Scientist: This site on an OmpR/PhoB-type domain-containing protein from Bacillales mixes charged side chains, hydrophobic patches and exposed backbone. A nanobody must cover it while compensating for the water that polar groups lose.

The target is: MRRHHSSQSLENKIHIGEITILPESREVIVNNDHSVLLTPKEYDVFFLLAKHPQKAFERSDLLDKVWGYDFEGDARTVDQHIKNIREKLKKSGCTFNPIKTVWGLGYQIQRNSYER

The starting nanobody is: EVQLVESGGGLVQPGGSLRLSCAASGFTFRSYSMAWFRQAPGKEREFVAESERGRSPNYGASVVGRFTMSRDDSKNTVYLQMNSLRAEDTAVYYCAARLSFGWDDEIDYWGQGTLVTVSS

This is the structural model for those sequences.
Amino acid sequence: MRRHHSSQSLENKIHIGEITILPESREVIVNNDHSVLLTPKEYDVFFLLAKHPQKAFERSDLLDKVWGYDFEGDARTVDQHIKNIREKLKKSGCTFNPIKTVWGLGYQIQRNSYER
Amino acid sequence: EVQLVESGGGLVQPGGSLRLSCAASGFTFRSYSMAWFRQAPGKEREFVAESERGRSPNYGASVVGRFTMSRDDSKNTVYLQMNSLRAEDTAVYYCAARLSFGWDDEIDYWGQGTLVTVSS
């Protein structure tokens, strides 16, 4: 199902400055114009962070929640996905980094200075 | 000109305490996340603590519960209170700054470092 950028369902959208996340279609859009092509796992990581903007997620917590408790892969998998998300957002015209590395802990959504 | 100037290092016995300071100038202090890193001889630089305006500090696993970072925006200064010091805390301690909202995790500015030696 295709969706236009104008929206009927505001209760499900997530806004992070220039970024809009549309959960029903699993889309990420920059400047209401440019769709960002995230892999399924990249989307799941970004969406999880975005749903809990006040929480710093440990790498192991992200791994468990996105890849599953039984996944025995390396936590570096999370780091690579974060890197890919940042690169794709930047290339799509986003002017700020929405994912902060919290040294000694993991990752957290950050909003620009004008949004609290 | 940006400057980060650390002070307060020295020789201390195991179990002792030290307080490090880092005075910053030449940039808008409140726009930066401030951090402490350390490097022991022959080792890689290790994260110690980070403080961003309006948020509680985060600590590296090796120092949590023993070190406390604080920030004084009126003096453009950060502090590191180091308690229950151990021999493995011996290192050069570096103050560091990175711009909030930057696209990478790279530190924008480093201090020159202050030596902490924990020895009997």

Colleague: All structures and binding changes here are computed predictions rather than observations. Numbering runs sequentially along each chain, without an antibody scheme.

Scientist: Do leucine in place of Ser100 and valine in place of Gly102, in the binder's CDR3 loop, weaken or strengthen binding?

Colleague: They strengthen predicted binding, and both carry forward. Ser100 has no stable contact, whereas leucine grazes target Gln110. Valine keeps glycine's backbone hydrogen bond to target Asn97. Neighboring contacts also shift, and neither mutation can be credited alone.

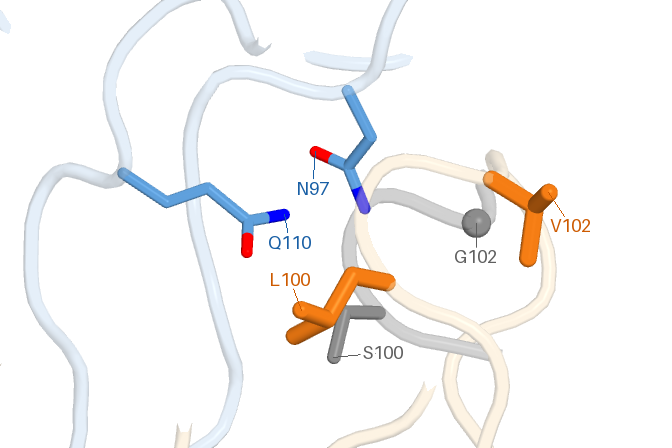
Leucine and valine in place of Ser100 and Gly102, with old side chains gray, new ones orange, and target Asn97 and Gln110 blue. These views use one predicted model apiece and draw its polar contacts as dashes; the text goes by what most predictions agree on, which may be fewer bonds.

Scientist: Explain briefly how leucine in place of Asp105, in CDR3, changes binding.

Colleague: It sharply erodes predicted binding. Aspartate forms a salt bridge with target Arg86 and hydrogen bonds with target Thr101. Leucine merely rests against target Lys100, probably a poor exchange for that polar network.

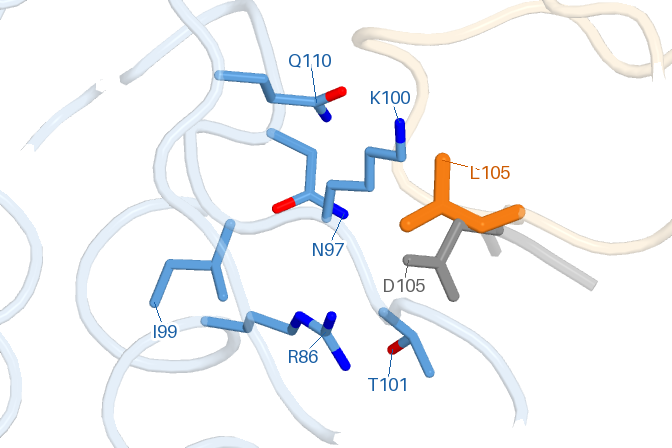
Leucine in place of Asp105, with target Arg86, Lys100 and Thr101.

Scientist: With lysine in place of Glu106, in CDR3, does binding go down?

Colleague: No, it stays about level in the prediction, and glutamate remains. Glutamate only brushes target Trp103 and lysine finds no lasting partner, suggesting that charge matters little here.

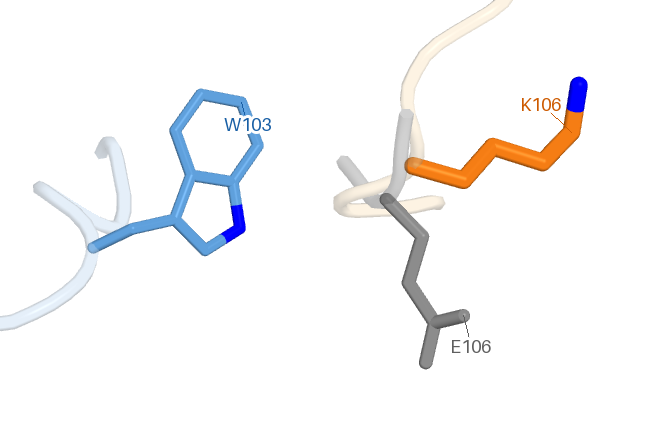
Lysine in place of Glu106, with target Trp103.

Scientist: Do methionine in place of Asn58, in CDR2, and tryptophan in place of Arg98, in CDR3, weaken or strengthen binding?

Colleague: They weaken modelled binding. Methionine keeps contact with target Val102 and adds Ala56, but loses asparagine's hydrogen bond to target Gln108. Tryptophan lies against target Trp103, giving up arginine's bond to the target's Thr101 backbone. Either lost bond could contribute.

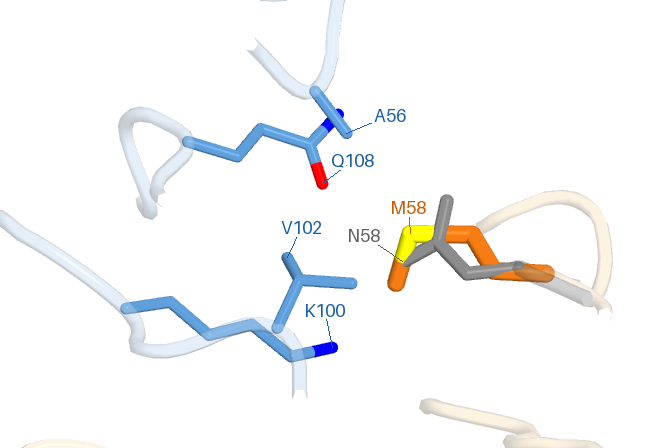
Methionine in place of Asn58, with target Ala56, Val102 and Gln108.

Scientist: How do valine in place of Asn58 and leucine in place of Asp105 change binding?

Colleague: They erode predicted binding. Valine still touches target Val102 but cannot hydrogen-bond to Gln108, and leucine again forfeits the links to target Arg86 and Thr101. The contacts don't explain why the drop is smaller than with leucine alone.

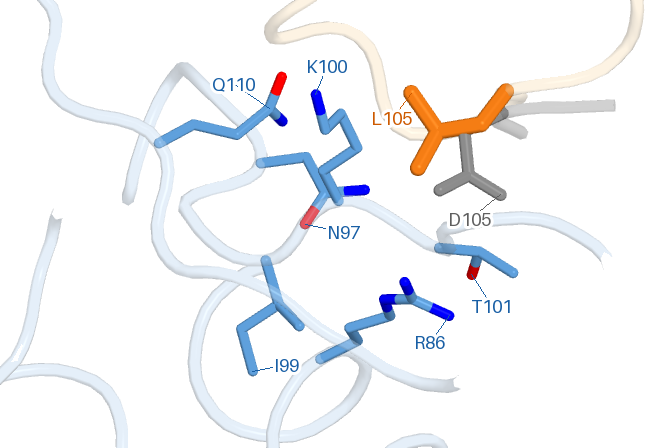
Leucine in place of Asp105, with target Arg86, Lys100 and Thr101.

Scientist: With glycine in place of Arg98 and tyrosine in place of Leu100, does binding fall?

Colleague: Yes, predicted binding falls steeply, and no reliable pose emerges. Glycine removes the side chain that reaches the target's Thr101 backbone, while tyrosine adds bulk where leucine grazes target Gln110. Their effects cannot be separated.

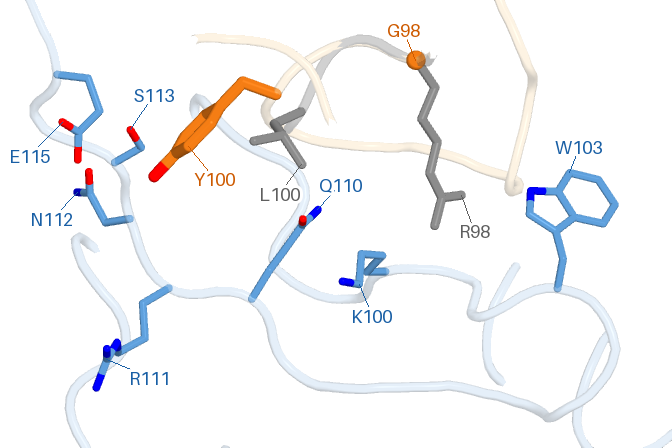
Glycine and tyrosine in place of Arg98 and Leu100, overlaid on the earlier pose, with target Lys100 and Gln110.

Scientist: Do tyrosine in place of Arg98 and threonine in place of Leu100 weaken or strengthen binding?

Colleague: They greatly weaken computed binding. Losing arginine's bond to target Thr101 may again matter, but the complex is too uncertain to assign new contacts.

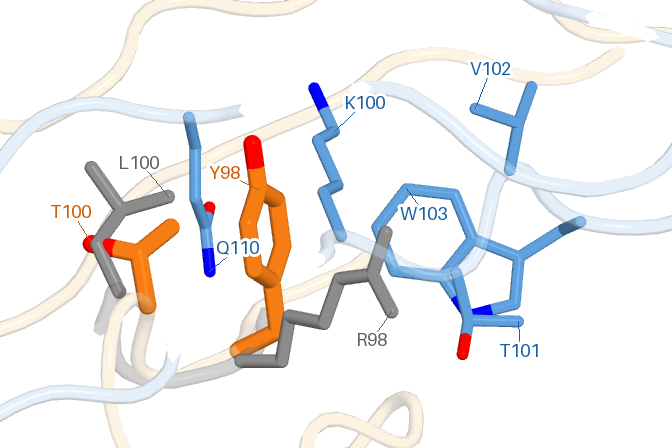
Tyrosine and threonine in place of Arg98 and Leu100, with target Thr101 and Gln110.

Scientist: Describe how lysine in place of Arg53, in CDR2, changes binding.

Colleague: It leaves predicted binding about as is, so arginine stays. Lysine keeps the charge but loses the salt bridge to target Glu115, which therefore seems dispensable.

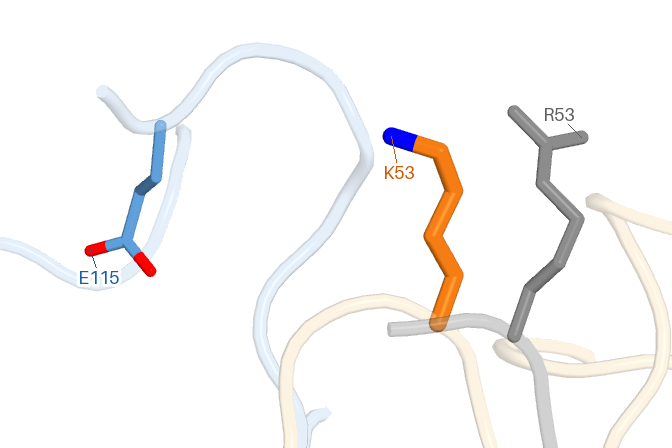
Lysine in place of Arg53, with target Glu115.

Scientist: With leucine in place of Phe101, in CDR3, does binding go down?

Colleague: No, predicted binding goes up, making this the best design so far. Leucine retains packing against target Phe96, Gln110 and Arg111, and the backbone bond to Asn97. It trades target Ser113 for Asn112, and its backbone gains a hydrogen bond to Gln110. A smaller hydrophobic side chain may let the loop settle better.

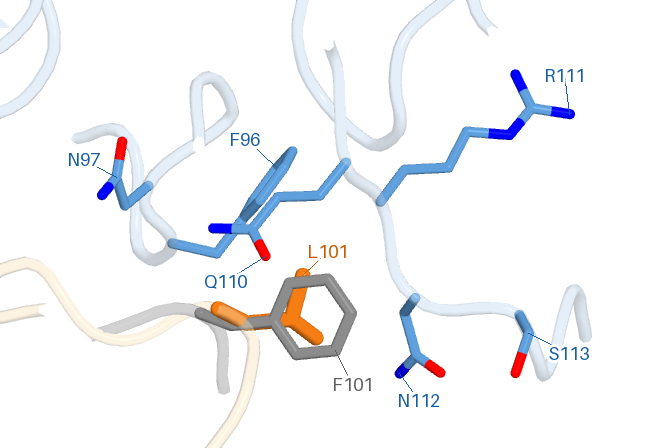
Leucine in place of Phe101, with target Phe96, Asn97 and Gln110.

Scientist: Does arginine in place of Glu50, in CDR2, weaken or strengthen binding?

Colleague: It weakens predicted binding severely, leaving no trustworthy pose. Glutamate forms a salt bridge with target Lys100, so reversing its charge plausibly turns attraction into repulsion.

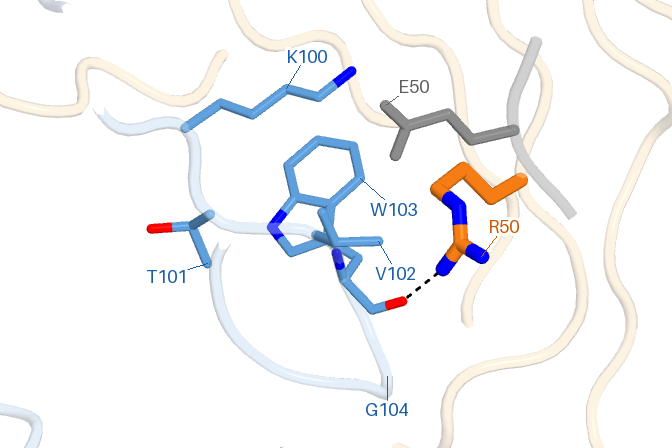
Arginine in place of Glu50, with target Lys100 and Val102.

Scientist: How does tyrosine in place of Arg98, on its own, change binding?

Colleague: It erodes modelled binding heavily. Arginine bonds to the target's Thr101 backbone and touches its Trp103. The new contacts are uncertain, but a rigid ring may be unable to reproduce that bond.

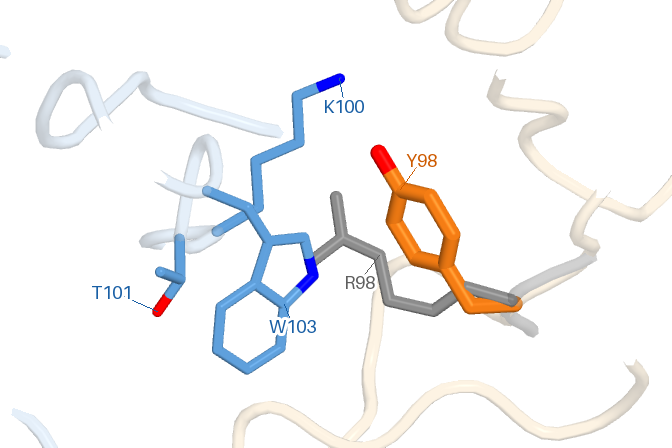
Tyrosine in place of Arg98, overlaid on the earlier pose, with target Thr101 and Trp103.

Scientist: With phenylalanine in place of Glu52, in CDR2, and methionine in place of Leu101, does binding drop?

Colleague: Yes, it is predicted to drop. Phenylalanine exchanges a salt bridge with target Lys100 for packing against target Glu115 and Arg116. Methionine packs much like leucine but loses the bond to target Gln110, and binder Arg55 loses several contacts. Either mutation could be responsible.

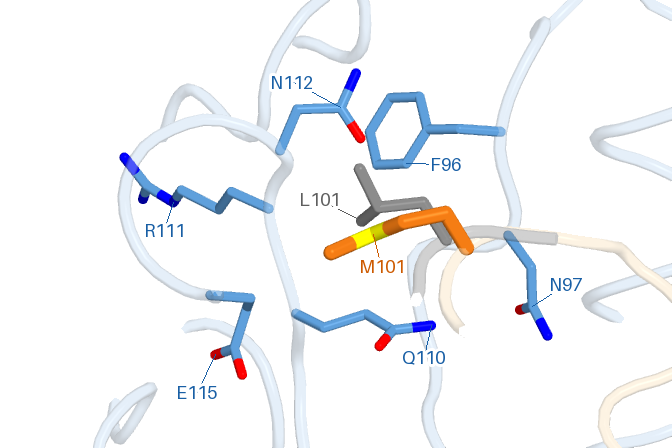
Methionine in place of Leu101, with target Phe96, Gln110 and Glu115.

Scientist: Does proline in place of Leu101 weaken or strengthen binding?

Colleague: It greatly weakens predicted binding. The backbone bond to target Asn97 survives, but the bond to target Gln110 and packing against Arg111 and Asn112 disappear. Proline's ring probably constrains the loop and lacks leucine's reach.

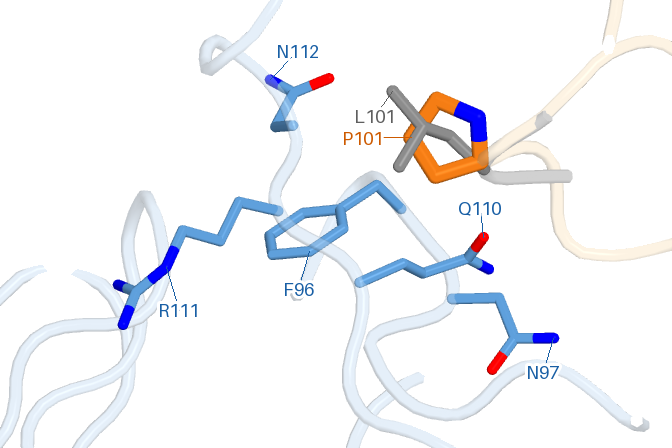
Proline in place of Leu101, with target Asn97, Gln110 and Arg111.

Scientist: Explain how tryptophan in place of Tyr59, in CDR2, and arginine in place of Trp103, in CDR3, change binding.

Colleague: They sharply erode computed binding, with no dependable pose. Tyr59 only skims target Leu105, whereas binder Trp103 nestles among target Arg86, Leu89, Lys90, Phe96 and Pro98. Losing that aromatic packing is the likelier cause, though this pair cannot establish it.

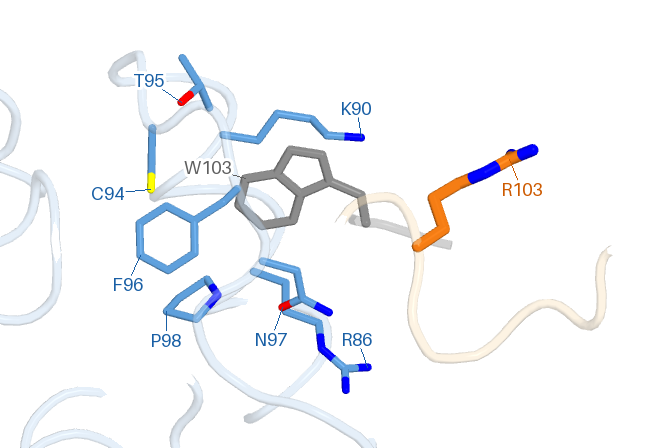
Arginine in place of binder Trp103, with target Arg86, Lys90 and Phe96.

Scientist: With glutamine in place of Arg98, does binding go down?

Colleague: No, predicted binding rises, and glutamine joins the best design so far. It gives up contact with target Trp103 but keeps the bond to the target's Thr101 backbone, without placing a positive charge beside target Lys100. Tyrosine is neutral too, so the benefit probably requires both relieving repulsion and preserving the bond.

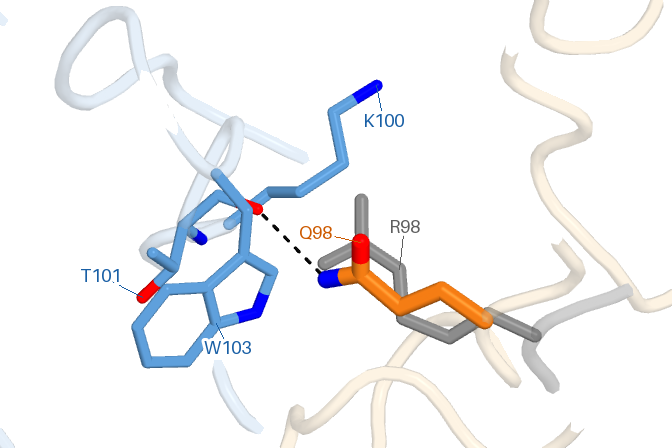
Glutamine in place of Arg98, with target Lys100, Thr101 and Trp103.

Scientist: Do tyrosine in place of binder Trp103 and asparagine in place of Asp105 weaken or strengthen binding?

Colleague: They weaken predicted binding greatly. Tyrosine gains hydrogen bonds to the target backbone at Cys94 and Phe96 but loses packing against Leu89 and Pro98. Asparagine keeps the bond to the target's Thr101 backbone, but loses the one to its side chain and the salt bridge to target Arg86. Ring size, charge or both may matter.

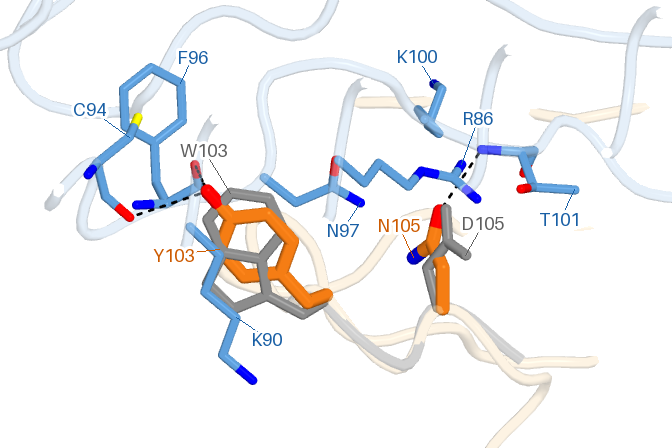
Tyrosine and asparagine in place of binder Trp103 and Asp105, with target Arg86, Phe96 and Thr101.

Scientist: How does glutamate in place of Arg55, in CDR2, change binding?

Colleague: It erodes predicted binding. Although near the positive target Lys100, arginine bonds to the target backbone at Pro53 and Ile109 and leans on Gln108. Glutamate's new salt bridge with target Arg111 apparently cannot compensate for losing those contacts.

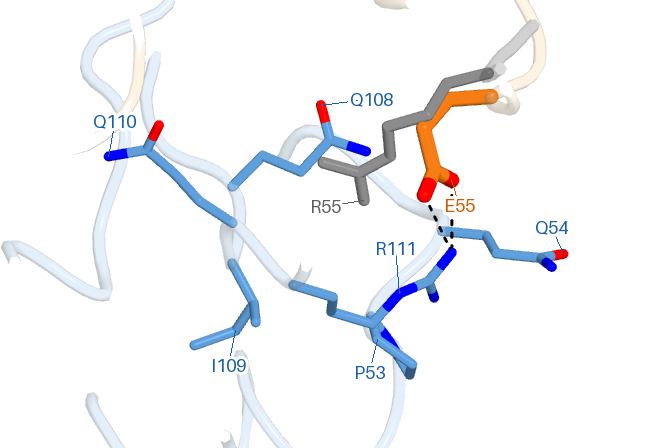
Glutamate in place of Arg55, with target Pro53, Ile109 and Arg111.

Scientist: Which design is best overall?

Colleague: The one carrying Gln98, Leu100, Leu101 and Val102. It is predicted to bind far better than the start, with a confidently modelled interface.

Its sequence is: EVQLVESGGGLVQPGGSLRLSCAASGFTFRSYSMAWFRQAPGKEREFVAESERGRSPNYGASVVGRFTMSRDDSKNTVYLQMNSLRAEDTAVYYCAAQLLLVWDDEIDYWGQGTLVTVSS

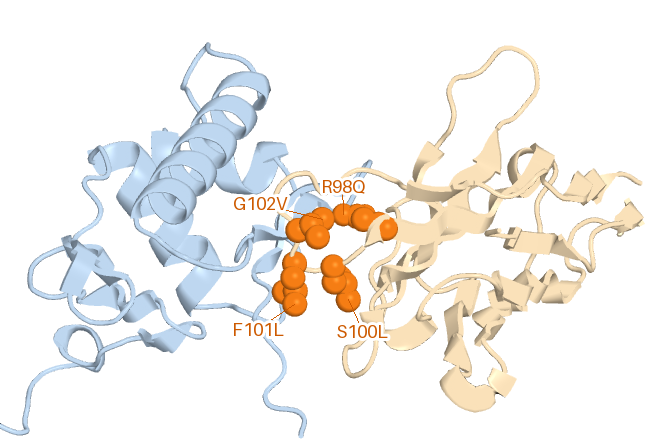
The final complex, with the target pale blue, the binder pale orange and mutated side chains as orange spheres.

Scientist: What does this target want from a binder?

Colleague: In CDR3, the predictions favor a large aromatic Trp103 against the target's helix and adjoining loop, an acidic Asp105 facing target Arg86, and a neutral hydrogen-bonding Gln98 reaching target Thr101. They also favor a medium-sized hydrophobic Leu101, with the backbone there and at Val102 bonding to target Asn97.

In CDR2, they favor acidic Glu50 and Glu52 around target Lys100, with Arg55 reaching the target backbone and Asn58 bonding to target Gln108. The evidence for binder positions 52, 58, 100, 102 and 103 comes only from paired mutations.

They disfavor positive charge at binder position 50, aromatic rings at 98, proline at 101, and trading well-placed polar bonds for hydrophobic contact.